Substitutions in a minibinder against vanillate O-demethylase oxygenase

The target was the oxygenase subunit of vanillate O-demethylase.

Target sequence: MIHVRNTWHVACWSMDLEAGRPFAITMANDPVVIFRAESGRIVALEDRCVHRLAPLSLGRCEGEALRCLYHGLKFEADGRCSEIPGQDTIPATARVRSYPVVDRHSWIWVWLGDPKRADPGLIPPAVGFDDPDYILGRGQLDYDAQARLIHDNLCDFTHLAFVHANSFGADEEWARTRPKVTQLPRGVRFERWVRGQNRSTINGGLEPVDLWSCYEYHVPGILLMPSASYPAGTADRLRDAPPPPDVPRTGVTFTSQAVTALTDSTSRYFFSWGPHRDHGDEALRDRLMGVAAMAFAEDKTMIEAQQKVIDRDPARPILPVTFDKGVVLYNRLVERLARDEREAVSAAA

Starting minibinder: SSDLVDVRLRITSSFPVDGEPSTFEITISFSKLANVDRFVKSELENAKRLAEEARARGNERLVKGLESYIDFLERMGRAARGEDSLSVEVS

The two are predicted to dock like this:
Amino acid sequence: MIHVRNTWHVACWSMDLEAGRPFAITMANDPVVIFRAESGRIVALEDRCVHRLAPLSLGRCEGEALRCLYHGLKFEADGRCSEIPGQDTIPATARVRSYPVVDRHSWIWVWLGDPKRADPGLIPPAVGFDDPDYILGRGQLDYDAQARLIHDNLCDFTHLAFVHANSFGADEEWARTRPKVTQLPRGVRFERWVRGQNRSTINGGLEPVDLWSCYEYHVPGILLMPSASYPAGTADRLRDAPPPPDVPRTGVTFTSQAVTALTDSTSRYFFSWGPHRDHGDEALRDRLMGVAAMAFAEDKTMIEAQQKVIDRDPARPILPVTFDKGVVLYNRLVERLARDEREAVSAAA
Amino acid sequence: SSDLVDVRLRITSSFPVDGEPSTFEITISFSKLANVDRFVKSELENAKRLAEEARARGNERLVKGLESYIDFLERMGRAARGEDSLSVEVS
Repeated sequence: MIHVRNTWHVACWSMDLEAGRPFAITMANDPVVIFRAESGRIVALEDRCVHRLAPLSLGRCEGEALRCLYHGLKFEADGRCSEIPGQDTIPATARVRSYPVVDRHSWIWVWLGDPKRADPGLIPPAVGFDDPDYILGRGQLDYDAQARLIHDNLCDFTHLAFVHANSFGADEEWARTRPKVTQLPRGVRFERWVRGQNRSTINGGLEPVDLWSCYEYHVPGILLMPSASYPAGTADRLRDAPPPPDVPRTGVTFTSQAVTALTDSTSRYFFSWGPHRDHGDEALRDRLMGVAAMAFAEDKTMIEAQQKVIDRDPARPILPVTFDKGVVLYNRLVERLARDEREAVSAAA
Repeated sequence: SSDLVDVRLRITSSFPVDGEPSTFEITISFSKLANVDRFVKSELENAKRLAEEARARGNERLVKGLESYIDFLERMGRAARGEDSLSVEVS
């Protein structure tokens, strides 16, 4: 499994990181512990005491530090051990890794690579609960599957017509319409009109709509999807052009999603979704959460079944098809970025 | 925000893996739990009306989608009362 490390990975929701309570997560095989210090500073450390490898996440927050509760070693926010009970001398090697960490868009983001290269400007512009324009719900689930299978799923919406036929009401127009696919420096953009969609499970009516589907998938697995619906016939009137801002919309939502590799074979999936406040209310937000639960259960079932088939014969080749363009571009980008990281580490050594 | 609670759903797969049904867990936020029954009742009334109208129009695909949503809503309501394999926990 390939992991890009010189980027920001989502560890948890900001509101789930309670003061005084360490939070544990494995991130791309790294054991990480995260806590809120008394100052309000967020701290991310290696979740493994140097002494006998006890998880620091079972420890106690003490001001800006975390005390291992096996033998009492104390680790400062920068990962340095500052106290070994019963010993005056602290070896210089008594240190755990410290990770750059940012609280933004209602997510806790952890940089897993070279801390000198950590750049908060690389955090994708997700929509957080502090955005006044959107009425969001949120959720998460875990997969017994490698993150790549989820990335592949999100880089090709052909599956909506089949896996989500009942939940989203998506029909085969999703399968027959090819998006415009654009390579970005750290992601891929997908743009298409999807005509004549019936969205009664979402919009509560029977009138078909034209959907402007424009979303971006950013390394290491961040989906940003503004969605807009229009009266049926709008895509034809615009001759497939992207809709100008002044074209009337019948619905506006935003979803932000994050896929974090836990291990090579397990993943955590975070999502938020909700209407713009001019196009819905709390009742619509709650409906979208119900629809999301149903739809993501469908995805989890399919992807975990896929993983089990792969595990039985990992060398089995796949047959690429035309709608795989976004999948290919995203995976090539991941491979290039990961290779550049390995070459940079080798050159510095 | 302050009007949201986390709802933990344990969902049994309708699609068995290795010949056994699988159960998984998803956490989603809803309006406070006291409103779940009202939400389910209101959504069921609306979804059933829409299903009848779709049926009258002969739109079989829309009928199937609405019936699946109705089934999910009924399970959510039963789970909120502890009466289904889908369970609800509020944190």

All structures and effects described here came from computational prediction, and none was measured.

The first candidate, F30→M + R57→S, was predicted to bind less well than the starting design. Binder F30, on the second strand, had rested against target D286 and M289, and methionine kept only D286. On the binder's first helix, R57 had lain along target L206, where serine made no lasting contact. Both substitutions gave up packing surface, so either could have been responsible.

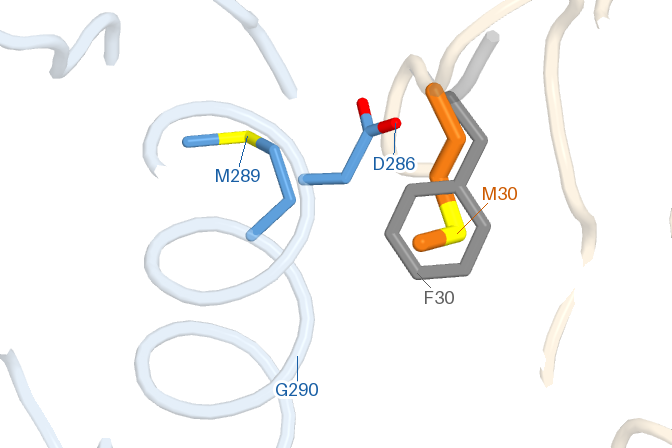
F30→M beside target D286, M289 and G290, with the old side chain in gray, the new one in orange and target residues in blue. The close-ups each come from a single predicted structure, whose polar contacts are dashed; the text counts only contacts that most of the models share.

With L9→V + F30→D, predicted binding came out much weaker than for the starting design. The model could not place the binder reliably, leaving no new contacts to interpret. Binder L9 had only grazed target A293, but replacing F30 with a carboxylate next to target D286 plausibly exchanged packing for charge repulsion.

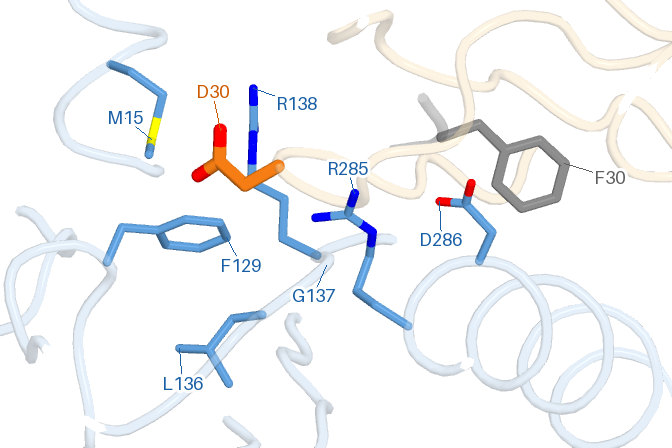
F30→D laid onto the earlier pose, near target R138, R285 and D286.

After S2→D + M76→F, the binder was expected to hold the target more tightly, and this candidate became the best design so far. Neither position, one in the N-terminal loop and one on the second helix, touched the target consistently before or after. Elsewhere, binder S13, V88 and V90 gained packing against target T301, A297 and E298, respectively, while contacts with F296, K308 and R312 were lost. The benefit may have been indirect, and it could not be assigned to either substitution.

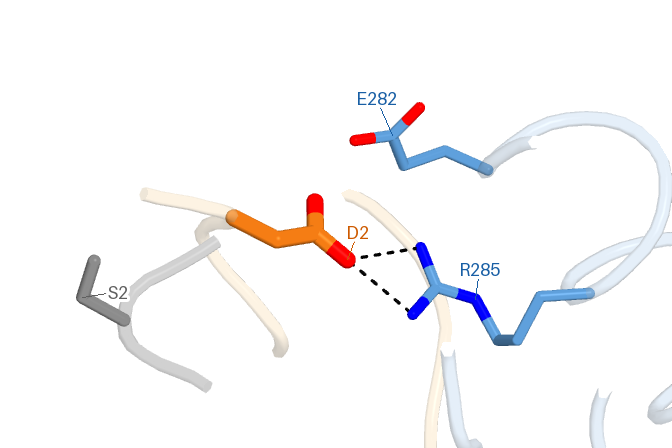
S2→D with target E282 and R285.

F15→I + E53→W, compared with the best design so far, was predicted to reduce affinity. From its loop, binder F15 had covered T301, M302 and A305 on a target helix, and isoleucine kept none of these contacts. W53 still met target L206, as the glutamate had, but neighboring binder R57 lost its hold on that leucine. The shorter reach of isoleucine and crowding by tryptophan were both plausible causes.

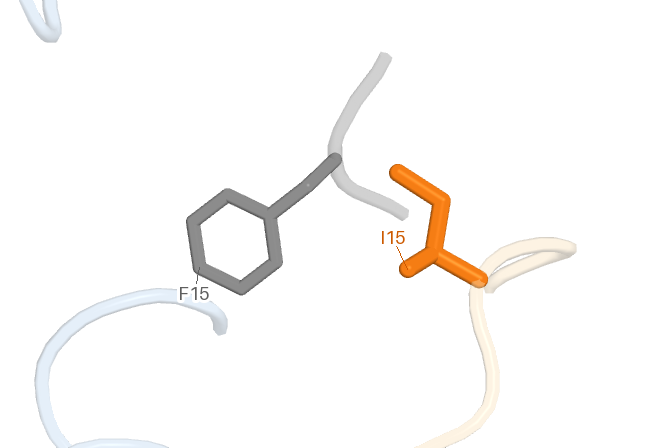
F15→I, with no target residue near enough to be drawn.

In the model, F24→Y + E53→D appeared to compromise binding severely. Binder F24, on the second strand, had sat against target A297 and K300, whereas tyrosine only brushed T301 and E304. D53 stayed in contact with target L206. The binder shifted, and its D6 lost a salt bridge to target R138. The added hydroxyl may have fitted poorly at the phenylalanine's site, although the shortened acid could also have contributed.

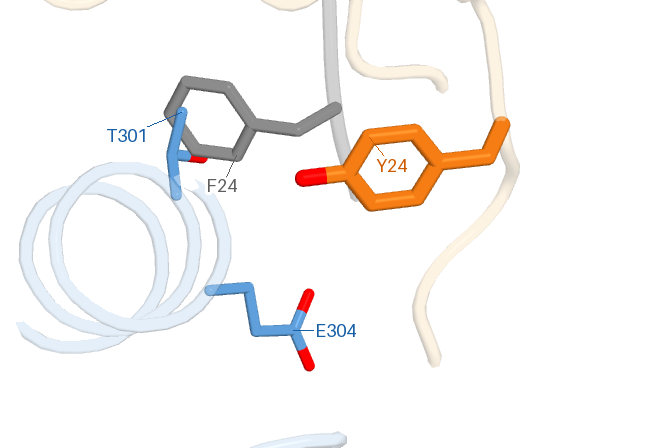
F24→Y with target T301 and E304.

As a variant of the best design so far, R57→V + S91→H was a weaker binder by prediction. Valine, like serine before it, lost the contact that binder R57 made with target L206, suggesting that this position needed a long side chain. At the binder's C-terminus, S91 had lightly touched target F162, A165 and N166, and histidine found no stable partner.

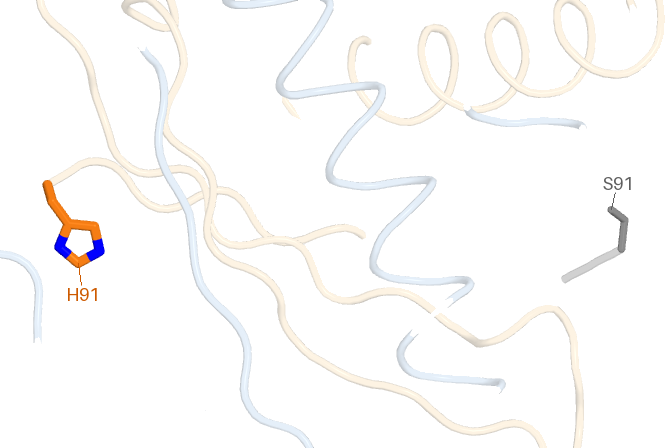
S91→H, with no target residue within drawing range.

The prediction for F39→Q + S91→N placed it far below the best design so far. Binder F39, on the first helix, had lain across target D286 and R287. Glutamine kept contact with D286 and hydrogen-bonded to it, but let go of R287, while N91 made no persistent contact. A new polar bond evidently did not make up for the losses, which probably included the broad surface an aromatic ring offers an arginine.

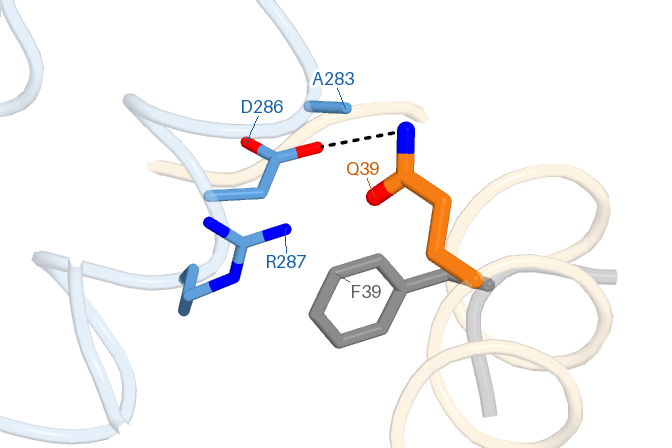
F39→Q with target A283, D286 and R287.

With S13→L + N46→D, computed binding came out weaker than for the best design so far. Binder S13, on the first strand, had both nestled against target T301 and hydrogen-bonded to it. Leucine, lacking a hydroxyl, only skimmed A297 and T301. On the first helix, D46 lost the asparagine's faint contact with target G204. The missing hydrogen bond seemed the likelier cause.

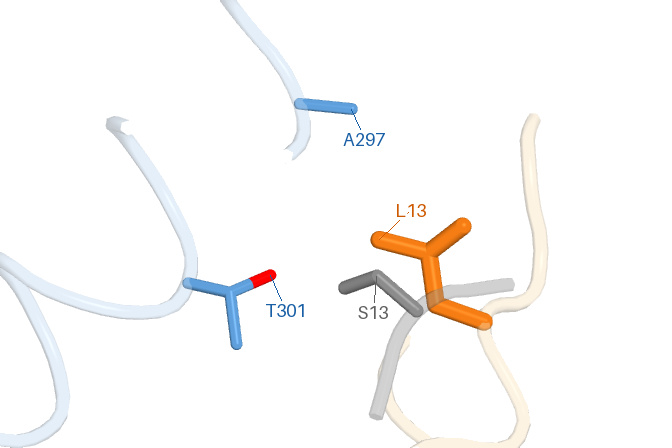
S13→L with target A297 and T301.

After A80→L + V88→I, the binder was predicted to grip the target much more tightly, and this candidate became the best design so far. On the binder's third strand, V88 had touched target A297, and the larger isoleucine settled against M294 instead. Position 80 made no regular target contact as either residue. Binder F76 now met target G290, while binder R61 lost its contacts with A161, A170 and D171. The added bulk may have seated the binder better on the target helix carrying G290 and M294, though the two substitutions were never separated.

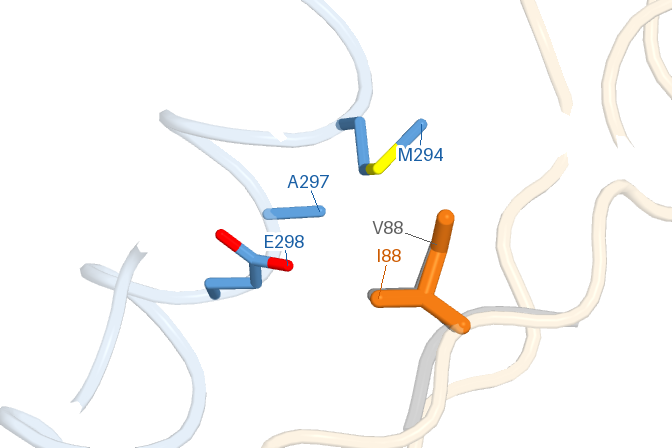
V88→I with target M294, A297 and E298.

L4→W + L9→Y was predicted to reduce affinity relative to this new best design. On the binder's first strand, L4 had leaned on target R285. Tryptophan lay instead against target W13, D16, R138 and G139, hydrogen-bonding to D16. Y9 pressed against target A293 and A297 and hydrogen-bonded to the A293 backbone. However, the binder moved, breaking the salt bridge from its D6 to target R138 and the hydrogen bond from its S13 to T301. The large rings seemed to gain local contacts at the expense of the overall fit.

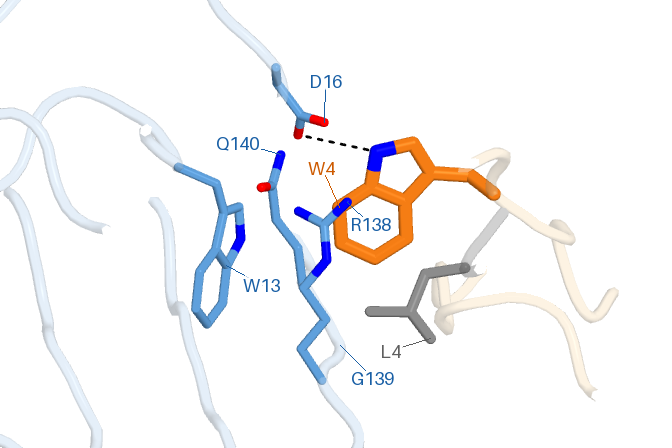
L4→W with target W13, D16, R138, G139 and Q140.

By prediction, L4→K + F72→I appeared to undermine binding badly. No dependable arrangement of the complex emerged, so only the old contacts offered clues. Lysine put a positive charge where binder L4 had touched target R285. Isoleucine removed the ring of binder F72, which had reached from the second helix to target G290 and M294. Repulsion, lost packing or both could have mattered.

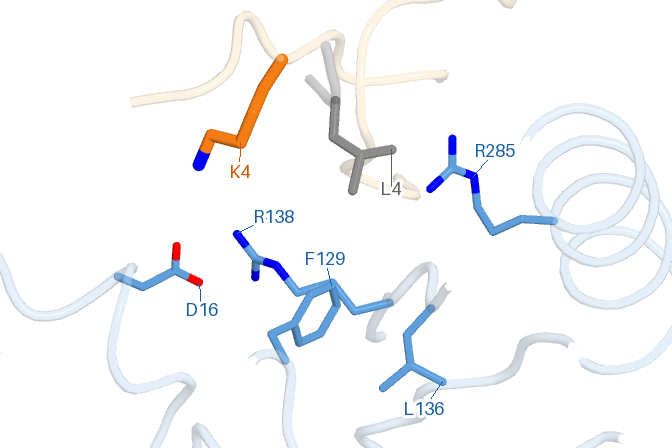
L4→K laid onto the earlier pose, near target F129, R138 and R285.

As a variant of the best design so far, I28→L + E43→Y was modelled as a far weaker binder. Binder I28, on the second strand, had fitted against target F271 and M289, whereas leucine met L141 and A293 in a displaced pose. Y43 still touched target R287 and hydrogen-bonded to the T201 backbone, but could not reproduce the glutamate's salt bridge to R287. Binder D6 also lost its pairing with target R138. Both the β-branched shape at 28 and the charge at 43 may have helped position the binder.

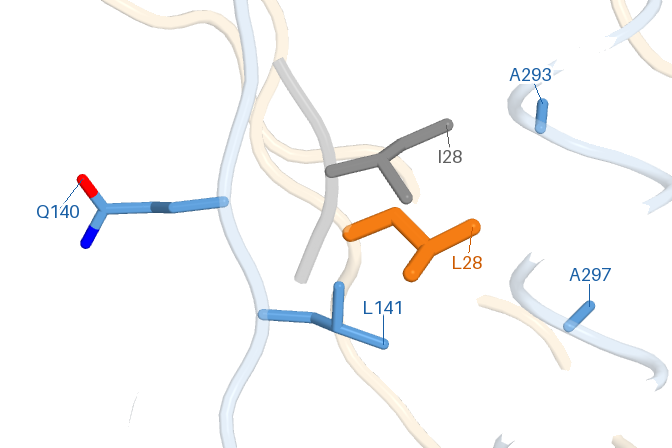
I28→L with target Q140, L141, A293 and A297.

The calculation placed F24→V + S31→Y far below the best design so far. It gave no trustworthy placement of the binder. Valine probably offered too little surface to replace binder F24 against target A297 and K300. Further along the same strand, S31 had hydrogen-bonded to target D286 through both side chain and backbone, a close arrangement that tyrosine would be unlikely to preserve.

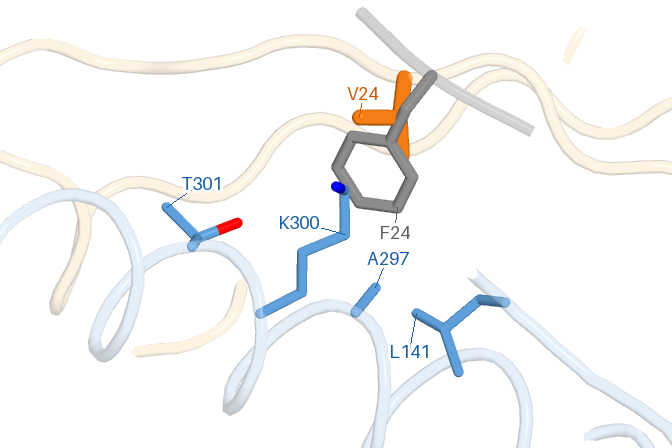
F24→V laid onto the earlier pose, near target L141, A297, K300 and T301.

With F15→I + S31→E, binding was computed to be much weaker than for the best design so far. Binder I15 retained target A305 but lost T301 and M302. E31 gave up the serine's hydrogen bonds to target D286 and, as the binder shifted, lay against target R138, pairing with its backbone. Like tyrosine, glutamate may have been too large for the serine's site, and it also carried the same charge as D286.

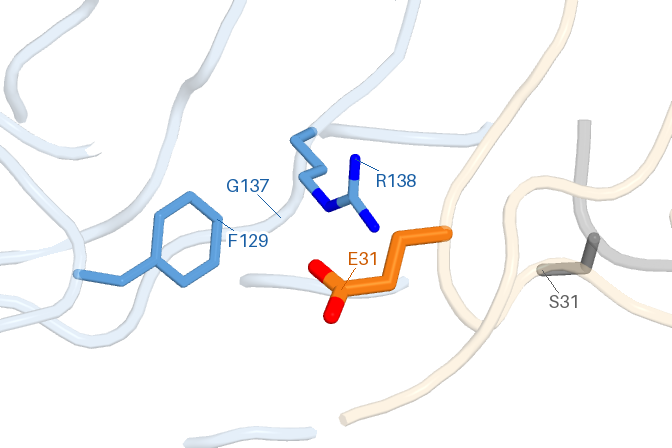
S31→E with target F129, G137 and R138.

After S22→T + T23→P, the binder was expected to hold on far more loosely than the best design so far. Neither position had a sustained target contact before or after, so direct contacts did not explain the result. Proline lacks a backbone NH and may have distorted the binder's second strand just ahead of F24. Consistent with that, binder I26 lost target A293, and binder I88 also lost M294.

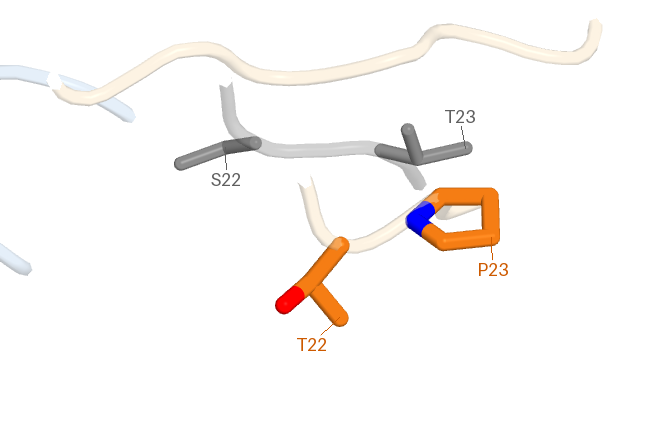
S22→T + T23→P, with no target residue close enough to appear.

L9→F + F72→H, compared with the best design so far, was predicted to reduce affinity sharply. The model did not settle on a credible complex. Histidine put a smaller, more polar ring where binder F72 had met target G290 and M294, and phenylalanine added bulk at position 9, near target A293. Both replacements of F72 accompanied large losses, suggesting a need for a large nonpolar ring, although neither was tried alone.

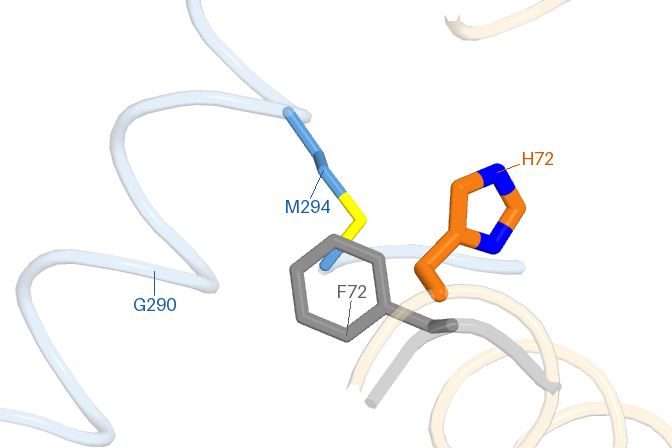
F72→H with target G290 and M294.

The best design overall carried S2→D + M76→F + A80→L + V88→I and was predicted to bind far better than the start. In its confidently modelled interface, binder D2 formed a salt bridge with target R285.

Final minibinder: SDDLVDVRLRITSSFPVDGEPSTFEITISFSKLANVDRFVKSELENAKRLAEEARARGNERLVKGLESYIDFLERFGRALRGEDSLSIEVS

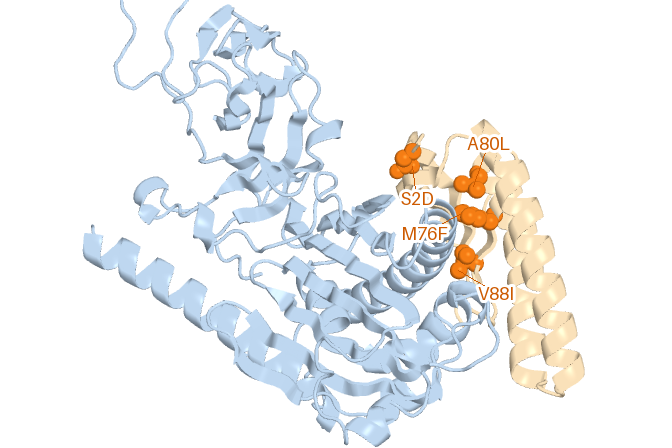
The whole final complex, with the target in pale blue, the binder in pale orange and side chains that differ from the start as orange spheres.

For this target, the predictions favored a binder strand that paired through the backbones of T27 and S29 with target Q140 and R138, while I26 and I28 filled the hydrophobic surface around target L141, F271 and M289. Along the target helix spanning D286 to A305, they favored phenylalanine at binder positions 15, 24, 30, 39, 72 and 76, with isoleucine at 88 against target M294 and leucine behind the interface at 80. Binder L50, E53, R57 and L62 surrounded target L206, with a long side chain preferred at 57. Small hydroxyl side chains suited binder positions 13 and 31, facing target T301 and D286, and acids at 2, 6 and 43 complemented target R285, R138 and R287.

The predictions disfavored shrinking the contacting phenylalanines or making them polar, enlarging those serines, putting aromatic rings at binder positions 4 and 9, placing like charges beside target R285 or D286, and introducing proline into the pairing strand. Because substitutions always came in pairs, these preferences remained inferences, best supported where several candidates agreed.